The target is a thermonuclease family protein from Enterobacteriaceae, and the binder is a minibinder of 84 residues.

Target sequence: MIRIRLVDIDAPEKSQPFGQRAKQKLSELVKDANDVAVSSTGKDRYGRTLAKVYVKKCQPACLAYYVNAEMVKSGLAWAYRYHGKATSPTMEELESRAKQAKTGLWSLPDAVEPWRYRYEHKTQ
Starting binder sequence, the first template: MIVRAVVRGDEEMQEALRKGKDAELKPVDPKVDLEVLSMQQESDGRLIINLYPVEGSEVELRVGNLVYVFTAEPNREVIARRRR

Modelled complex:
Amino acid sequence: MIRIRLVDIDAPEKSQPFGQRAKQKLSELVKDANDVAVSSTGKDRYGRTLAKVYVKKCQPACLAYYVNAEMVKSGLAWAYRYHGKATSPTMEELESRAKQAKTGLWSLPDAVEPWRYRYEHKTQ
Amino acid sequence: MIVRAVVRGDEEMQEALRKGKDAELKPVDPKVDLEVLSMQQESDGRLIINLYPVEGSEVELRVGNLVYVFTAEPNREVIARRRR
């Protein structure tokens, strides 16, 4: 089984608030797809494959979308930041729109970013 | 800036899309970066395409063997112009 990380986004940890909802959303995005394309862009420091994921669904009219972007648009992931800068201006804009609409994670007054959650929960 | 383009093609494009032919997008100017966020076929024959960051740029739309060009303009229905 290949471990895949969606490039340019940062999803809540499994045990974190919205972690299970984010996992559920990802499953919903790929469920019953006519086509799923995975484009590898490298590996992260934990050996996970960094990838862009695209889905096409037809019933019979087709909808195609960028799964990574859908996660941020739905408020179920943050734009990934390296040294404080978003790695994708697209994800940063989608994140800003989700914040303004109070979508998903942004409906919580005290949502904790995944990198903060990981830091606070790595100590034994 | 994310642009929501509303694109209408001719009957030949609409028929190809109904038959499930793939639609592909690329910038006419290869120096322009183009990221396609989504493409939705509407029942009335329009394509709703969300793009980053190409306001005002020409985009090539290929549907099967058919080739069209449109200008990415927000909040306007744009008619794709046939190239082939």
């Amino acid at each position: 089984m290949i471990r895949i990380r969606l490039v340019d986004i940062d999803a809540p940890e499994k045990s974190q608030p919205f972690g299970q909802r984010a996992k559920q959303k990802l499953s919903e995005l790929v469920k019953d797809a006519n086509d799923v394309a995975v484009s590898s862009t490298g590996k992260d420091r934990y050996g996970r494959t960094l990838a862009k994921v695209y889905v096409k669904k037809c019933q019979p009219a087709c909808l195609a979308y960028y799964v990574n972007a859908e996660m941020v648009k739905s408020g179920l992931a943050w734009a990934y930041r390296y040294h404080g800068k978003a790695t994708s201006p697209t994800m940063e804009e989608l994140e800003s729109r989700a914040k303004q609409a109070k979508t998903g994670l942004w409906s919580l007054p005290d949502a904790v970013e995944p990198w903060r959650y990981r830091y606070e929960h790595k100590t034994q | 800036m994310i642009v929501r383009a509303v694109v209408r093609g001719d009957e030949e494009m609409q028929e190809a899309l109904r038959k499930g032919k793939d639609a592909e997008l690329k910038p006419v100017d290869p120096k322009v970066d183009l990221e396609v966020l989504s493409m939705q076929q509407e029942s009335d024959g329009r394509l709703i395409i969300n793009l980053y960051p190409v306001e005002g740029s020409e985009v090539e739309l290929r549907v099967g063997n058919l080739v069209y060009v449109f200008t990415a303009e927000p909040n306007r229905e744009v008619i794709a112009r046939r190239r082939r």

The structures and the effect of every sequence change are inferred from a structure prediction model's view of the interface, and none of them has been measured.

Q: Val36 of the binder lies in its third strand, where it only just reaches target Tyr66. What does V36I do?

A: Predicted affinity is lower, so the template stays as it is. Isoleucine is only slightly larger than valine and just as greasy, yet the model no longer settles on a placement for the variant. With so little contact at this position to begin with, the contacts do not explain the loss.

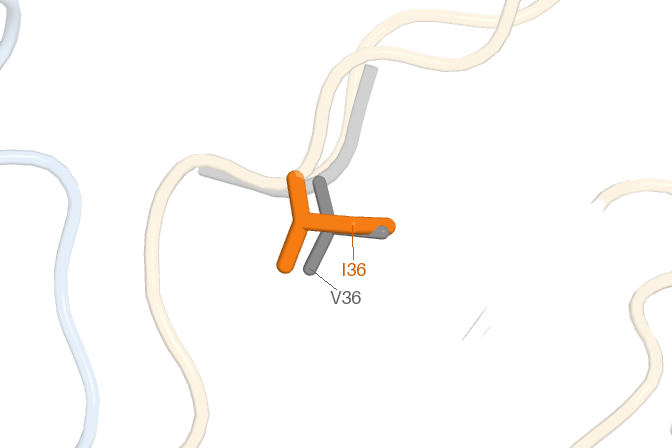
Close-up of V36I, with the old side chain in gray and the new one in orange; no target residue, which would be blue, is close enough to be drawn. Throughout, dashed lines are the polar contacts of just the one model drawn; some don't hold up in repeat predictions, and the text doesn't count them.

Q: The next variant combines three substitutions in the binder: M1R at the start of the first strand, K21Y in a loop and M39F in the third strand. How does it compare?

A: It is expected to hurt, and by a large margin, so none of the three is kept. In the template, binder Met1 lightly touches target Glu93, Lys21 has no lasting contact, and Met39 forms a backbone-to-backbone hydrogen bond with target Ala64. The variant has no reliable predicted placement, so its new contacts cannot be read. Because the substitutions come together, the blame cannot be assigned to any one of them.

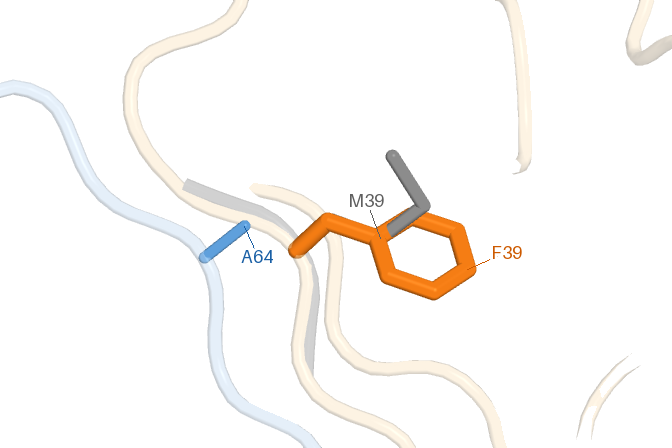
Close-up of M39F beside target Ala64.

Q: Three neighbors in the binder's third strand change together: S38R, Q40A and Q41E. What is the result?

A: Predicted affinity is higher, and all three substitutions enter the template. Binder residue 38 shifts from resting on target Tyr65 to resting on target Leu63, though the new arginine also sits near target Lys73, which has the same charge. Residue 40 loses most of its contact with Leu63 on becoming alanine. Residue 41 keeps its backbone pairing and its packing with target Cys62. These contacts do not show where the gain comes from, and the three substitutions cannot be separated.

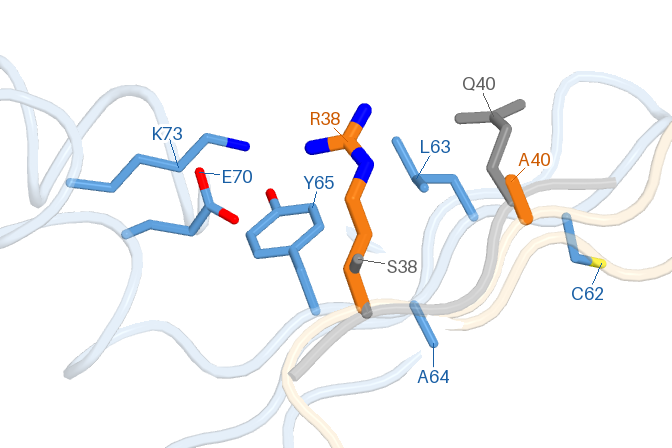
Close-up of S38R and Q40A, with target residues Cys62, Leu63, Ala64, Tyr65, Glu70 and Lys73.

Q: What happens when E35M, L37A and M39A are made together, all in the binder's third strand?

A: This variant is expected to hurt badly, and the template is unchanged. Before the change, binder Glu35 forms a salt bridge with target Lys52 and a hydrogen bond to target Thr90, although target Asp8, with the same charge, is nearby. Leu37 pairs backbone to backbone with target Tyr66 and packs against Thr90, while Met39 pairs with target Ala64. The model finds no dependable placement afterward. One likely factor is that methionine has no charge to offer Lys52, but the three substitutions are not isolated.

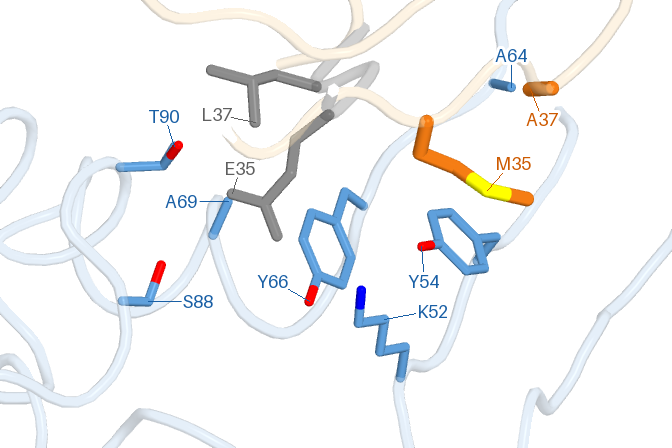
Close-up of E35M and L37A, with target residues Lys52, Tyr54, Ala64, Tyr66, Ala69, Ser88 and Thr90.

Q: Now the binder takes M1S in its first strand, with E35T and L37I in its third. Is that an improvement?

A: No. Predicted affinity is much lower, and all three are dropped. Glu35 again gives up a charged side chain facing target Lys52, this time for threonine, which is polar but uncharged, and that probably contributes. L37I is a milder swap between two greasy residues of equal size, and Met1 has only a faint contact with target Glu93 to lose. The variant's placement is too uncertain to show what replaces the old contacts, so the shares of the three remain unknown.

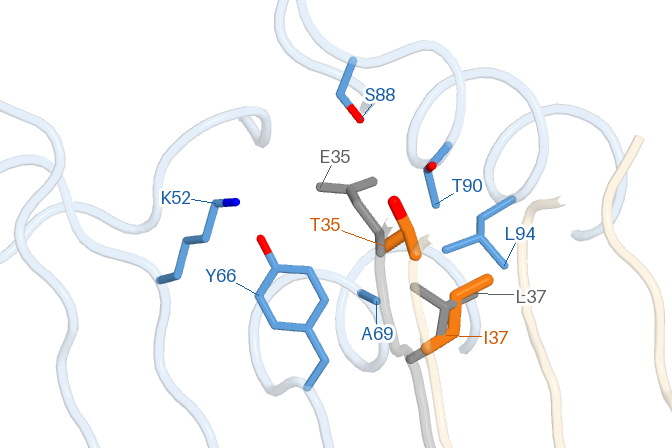
Close-up of L37I and E35T, with target residues Lys52, Tyr66, Ala69, Ser88, Thr90 and Leu94.

Q: Asp22, in a binder loop, forms a salt bridge with target Lys56. What does D22A do?

A: Predicted affinity is about the same, and the template keeps Asp22. Alanine has no charge, so the salt bridge disappears and residue 22 has no lasting contact. Elsewhere, the backbone of binder Ile2 gains a hydrogen bond to target Arg97, and Glu35 now packs on target Thr90. These gains may offset the loss, but the safer reading is that this salt bridge counts for little in the prediction.

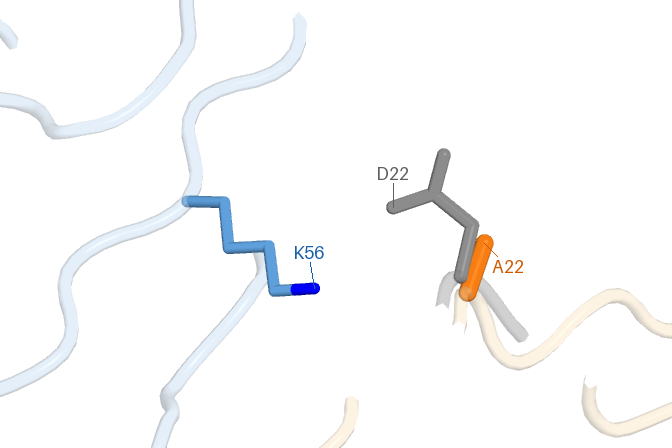
Close-up of D22A beside target Lys56.

Q: Val6 is in the binder's first strand and has no lasting contact with the target. What does V6I do?

A: It is expected to help, and it joins the template. The new isoleucine does not touch the target either, so any benefit must be indirect. The backbone of binder Ile2, in the same strand, gains a hydrogen bond to target Arg97. That cannot be the whole story, since D22A brings the same bond without a higher predicted affinity.

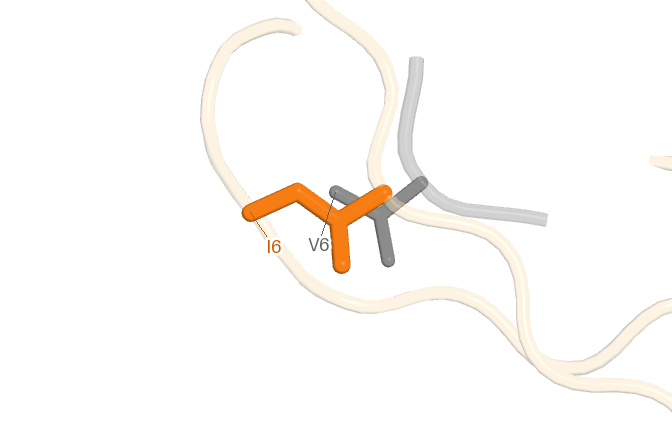
Close-up of V6I, where no target residue is close enough to be drawn.

Q: Three binder positions without lasting target contacts change at once: A5T in the first strand, with N50E and P53T in the fourth. How does this variant fare?

A: Predicted affinity is higher, and the template takes on all three. The visible difference is at residue 50, where the new glutamate forms a salt bridge with target Lys73. Opposite charges suit each other here, so this is a plausible source of the gain. Thr5 and Thr53 still make no lasting contact, but their effects are not tested separately.

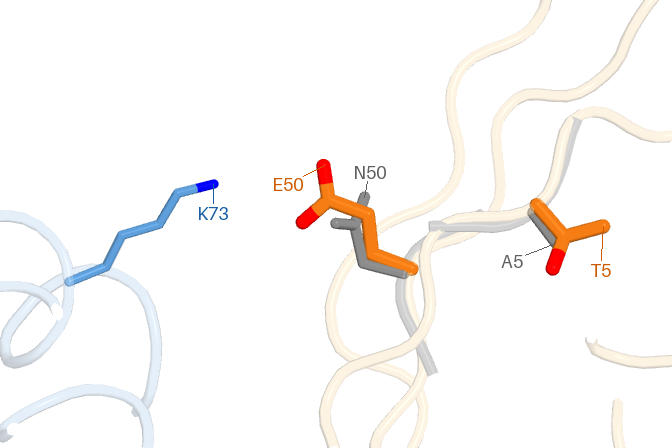
Close-up of N50E and A5T, with target Lys73.

Q: Binder Glu35 changes alone this time, to an aromatic residue: E35Y. What follows?

A: The substitution is expected to hurt severely, and Glu35 stays. In the template this side chain forms a salt bridge with target Lys52, a hydrogen bond to target Thr90, and packing against Thr90 and target Tyr66. Tyrosine could still pack, but it has no negative charge for Lys52, which probably explains much of the loss. The model gives no trustworthy placement for the variant. As a single substitution, it ties the effect to this position.

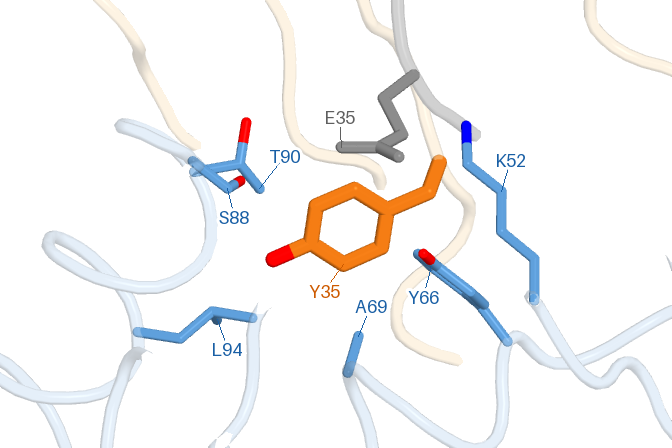
Close-up of E35Y, with target residues Lys52, Tyr66, Ala69, Ser88, Thr90 and Leu94.

Q: What does L37M do, next door but one in the same binder strand?

A: Predicted affinity is lower, so Leu37 remains. Methionine keeps the backbone pairing with target Tyr66 and the packing on target Thr90, and it even adds contact with target Leu94. Meanwhile, binder Glu35 stops packing on Thr90. The contacts at residue 37 itself do not account for the drop, and the variant shows that an extra contact does not guarantee a better prediction.

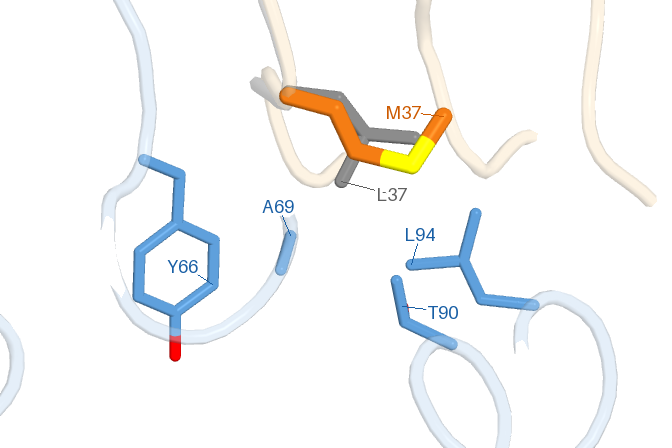
Close-up of L37M, with target residues Tyr66, Ala69, Thr90 and Leu94.

Q: The binder now receives K21R in a loop, E41I in the third strand and E50A in the fourth. Does the combination work?

A: It is expected to hurt a great deal, and the template does not change. Arg21 grazes target Lys56 just as Lys21 does. At residue 41 the backbone pairing with target Cys62 survives, but the glutamate side chain's hydrogen bond to the Cys62 backbone is lost, along with its packing. Ala50 cannot form the salt bridge with target Lys73. Losing both acidic side chains is a reasonable explanation, though the variant does not say which matters more.

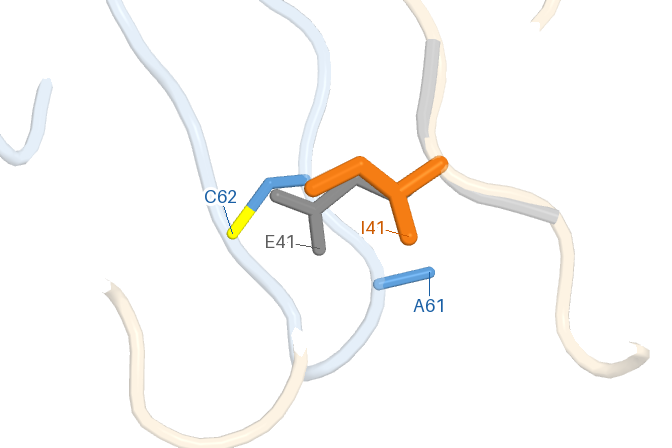
Close-up of E41I, with target residues Ala61 and Cys62.

Q: Binder Met39 pairs backbone to backbone with target Ala64. What is the effect of M39D alone?

A: Predicted affinity is much lower, and Met39 is retained. The backbone pairing with Ala64 is still there, so it is not enough by itself to protect the design. The one recorded loss is at a neighbor, binder Glu41, which no longer packs on target Cys62. Why aspartate costs so much is not clear from these contacts.

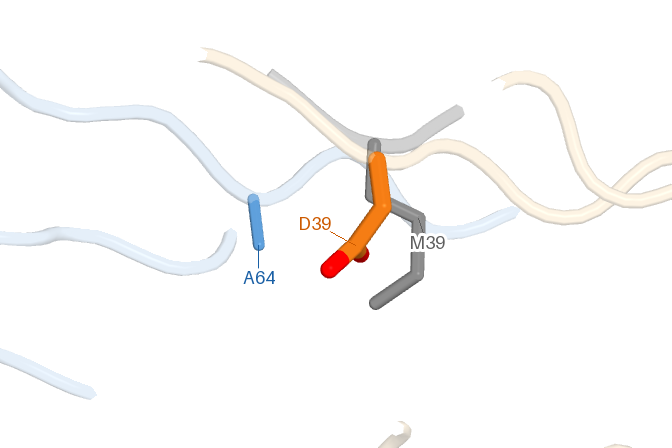
Close-up of M39D beside target Ala64.

Q: What does E41M do when binder residue 41 is the only one changed?

A: It is expected to hurt, and Glu41 stays in the template. The backbone pairing with target Cys62 holds, but the side chain's hydrogen bond to the Cys62 backbone and its packing there both go. Methionine is nonpolar and a poor substitute for glutamate in hydrogen bonding, which likely explains part of the drop. Binder Glu35 also loses its packing on target Thr90.

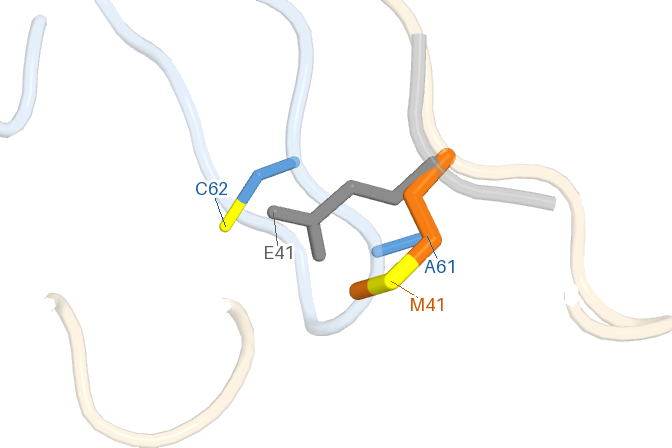
Close-up of E41M, with target residues Ala61 and Cys62.

Q: Next come I2L in the binder's first strand, and R38Y and M39E in its third. What does the model predict?

A: Predicted affinity falls sharply, and nothing is carried forward. Leu2 still packs on target Glu93, Leu94 and Arg97, but the backbone hydrogen bond to Glu93 is missing. Tyr38 still rests on target Leu63 and no longer places a positive charge near target Lys73. Glu39 keeps the backbone pairing with target Ala64, while binder Glu41 loses its side chain's hydrogen bond to the Cys62 backbone. Since M39D is harmful alone, a second acidic residue at 39 is a natural suspect, but not a proven one.

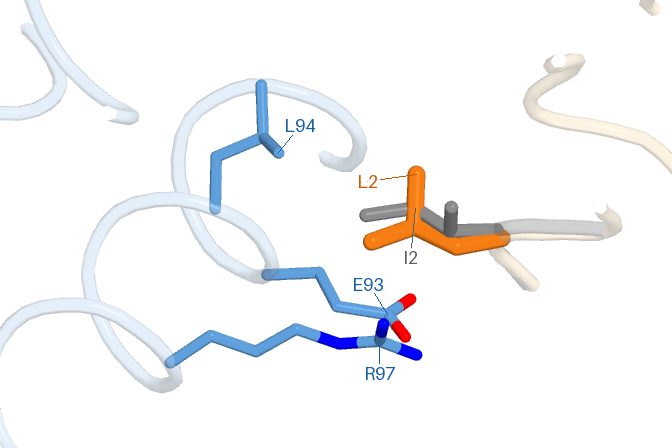
Close-up of I2L, with target residues Glu93, Leu94 and Arg97.

Q: How does the binder respond to E41R in the third strand with E50N and Y52H in the fourth?

A: This variant is expected to hurt strongly, so the template stands. Arg41 keeps only the backbone pairing with target Cys62. Asn50 is uncharged and loses the salt bridge with target Lys73, a likely part of the cost. His52 still packs on target Pro89 and Thr90 and gains a hydrogen bond to Thr90, but loses Tyr52's contact with target Glu93. Binder Glu35 also loses its hydrogen bond to Thr90. The separate contributions are unresolved.

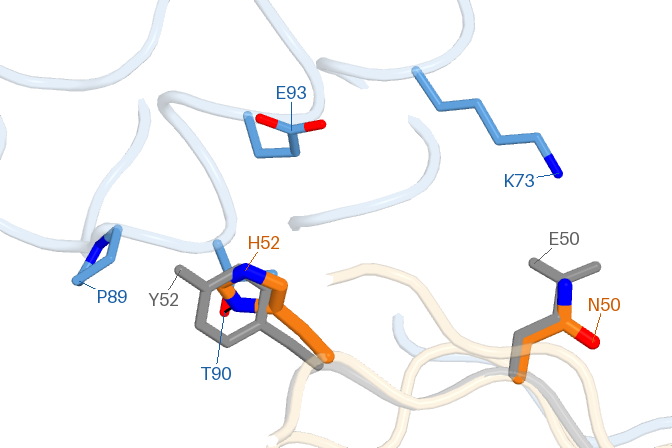
Close-up of Y52H and E50N, with target residues Lys73, Pro89, Thr90 and Glu93.

Q: L37I and M39R in the binder's third strand are joined by P74E in a loop. Where does this leave the design?

A: Predicted affinity is higher, and all three substitutions become part of the template. Ile37 keeps both the backbone pairing with target Tyr66 and the packing on target Thr90. Arg39 keeps the pairing with target Ala64, despite sitting near the like-charged target Lys56. Glu74 has no lasting contact, and binder Glu35 loses its packing on Thr90. Nothing in these contacts explains the improvement, nor can it be credited to one substitution.

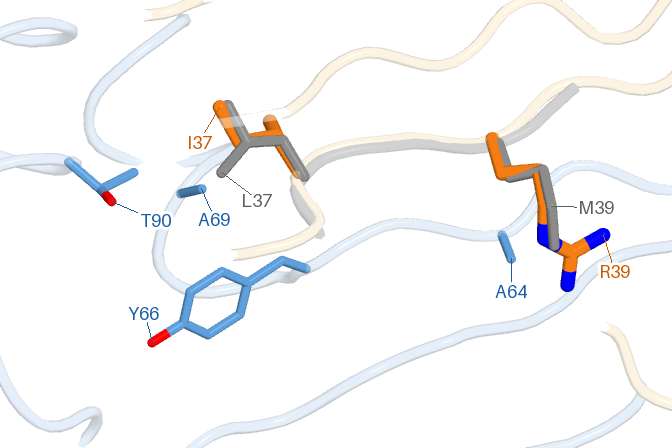
Close-up of L37I and M39R, with target residues Ala64, Tyr66, Ala69 and Thr90.

Q: What if the binder takes E35D and E41V in its third strand and E50R in its fourth?

A: Predicted affinity is far lower, and the template is kept. Asp35 retains the negative charge but on a shorter side chain, Val41 is nonpolar, and Arg50 puts a positive charge where Glu50 pairs with target Lys73. That last reversal would be expected to repel, though all three positions carry contacts and any of them may be at fault. The variant's own placement is not predicted with confidence.

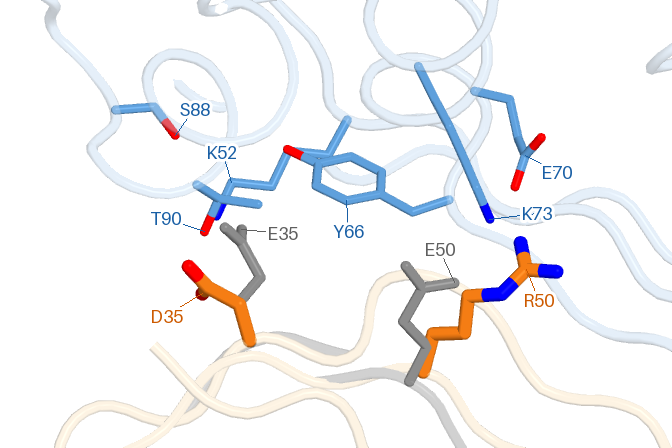
Close-up of E35D and E50R, with the variant laid onto the earlier design's pose and target residues Lys52, Tyr66, Glu70, Lys73, Ser88 and Thr90.

Q: And R38P with E41D in the binder's third strand, plus E50Q in its fourth?

A: The combination is expected to hurt heavily, and none of it is adopted. Arg38 rests on target Leu63, Glu41 holds target Cys62, and Glu50 pairs with target Lys73. Proline fits poorly within a strand, so R38P may well be disruptive, but the other two substitutions also alter working contacts. The model offers no firm placement from which to judge them.

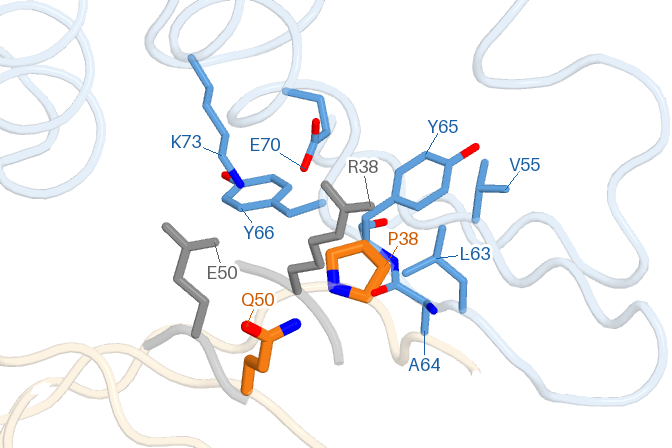
Close-up of R38P and E50Q, with the variant laid onto the earlier design's pose and target residues Val55, Leu63, Ala64, Tyr65, Tyr66, Glu70 and Lys73.

Q: Which design comes out best overall?

A: It is the template formed when L37I, M39R and P74E are added. It also carries A5T, V6I, S38R, Q40A, Q41E, N50E and P53T, and its predicted affinity is far higher than that of the starting design.

Best binder sequence: MIVRTIVRGDEEMQEALRKGKDAELKPVDPKVDLEVIRRAEESDGRLIIELYTVEGSEVELRVGNLVYVFTAEENREVIARRRR

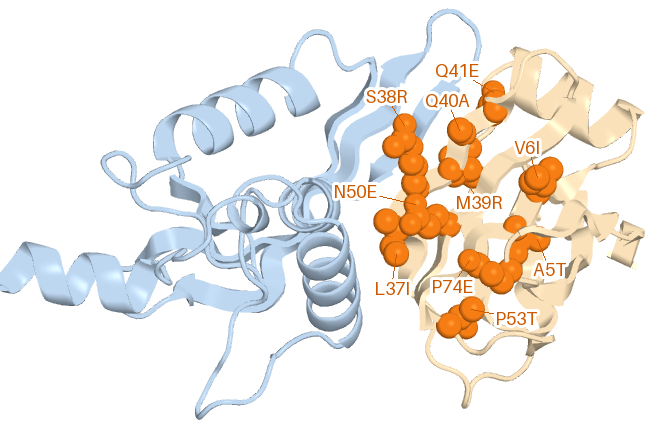
The whole final complex, with the target in pale blue, the binder in pale orange, and the side chains that differ from the start as orange spheres.

Q: What does this target want from a binder?

A: The predictions favor a third strand that pairs with target Cys62, Ala64 and Tyr66, with acidic side chains placed to meet target lysines. At binder position 35, keep glutamate for Lys52 and Thr90: tyrosine alone is very costly, and methionine, threonine and aspartate appear only in variants that fare much worse. At 41, glutamate is favored for its hold on Cys62. Methionine alone hurts, and no other replacement for glutamate there appears in a successful variant. At 50, glutamate for Lys73 looks valuable, although every test of it comes with other substitutions.

Position 37 wants a greasy side chain against Thr90. Leucine and isoleucine both appear in good designs, while methionine is worse. At 39, avoid acidic residues; arginine is accepted in the best design, for reasons the contacts do not reveal. At 38, arginine is compatible with a good design, and proline is a risk. Isoleucine at 2 and tyrosine at 52 pack against the target's Pro89 to Arg97 region and are sensible to keep, though their replacements are never tested alone.

Two cautions remain. A salt bridge is not automatically worth having, since removing the one from Asp22 to Lys56 changes little. Residues away from the interface can matter too: V6I helps without touching the target, while V36I hurts where contact is slight.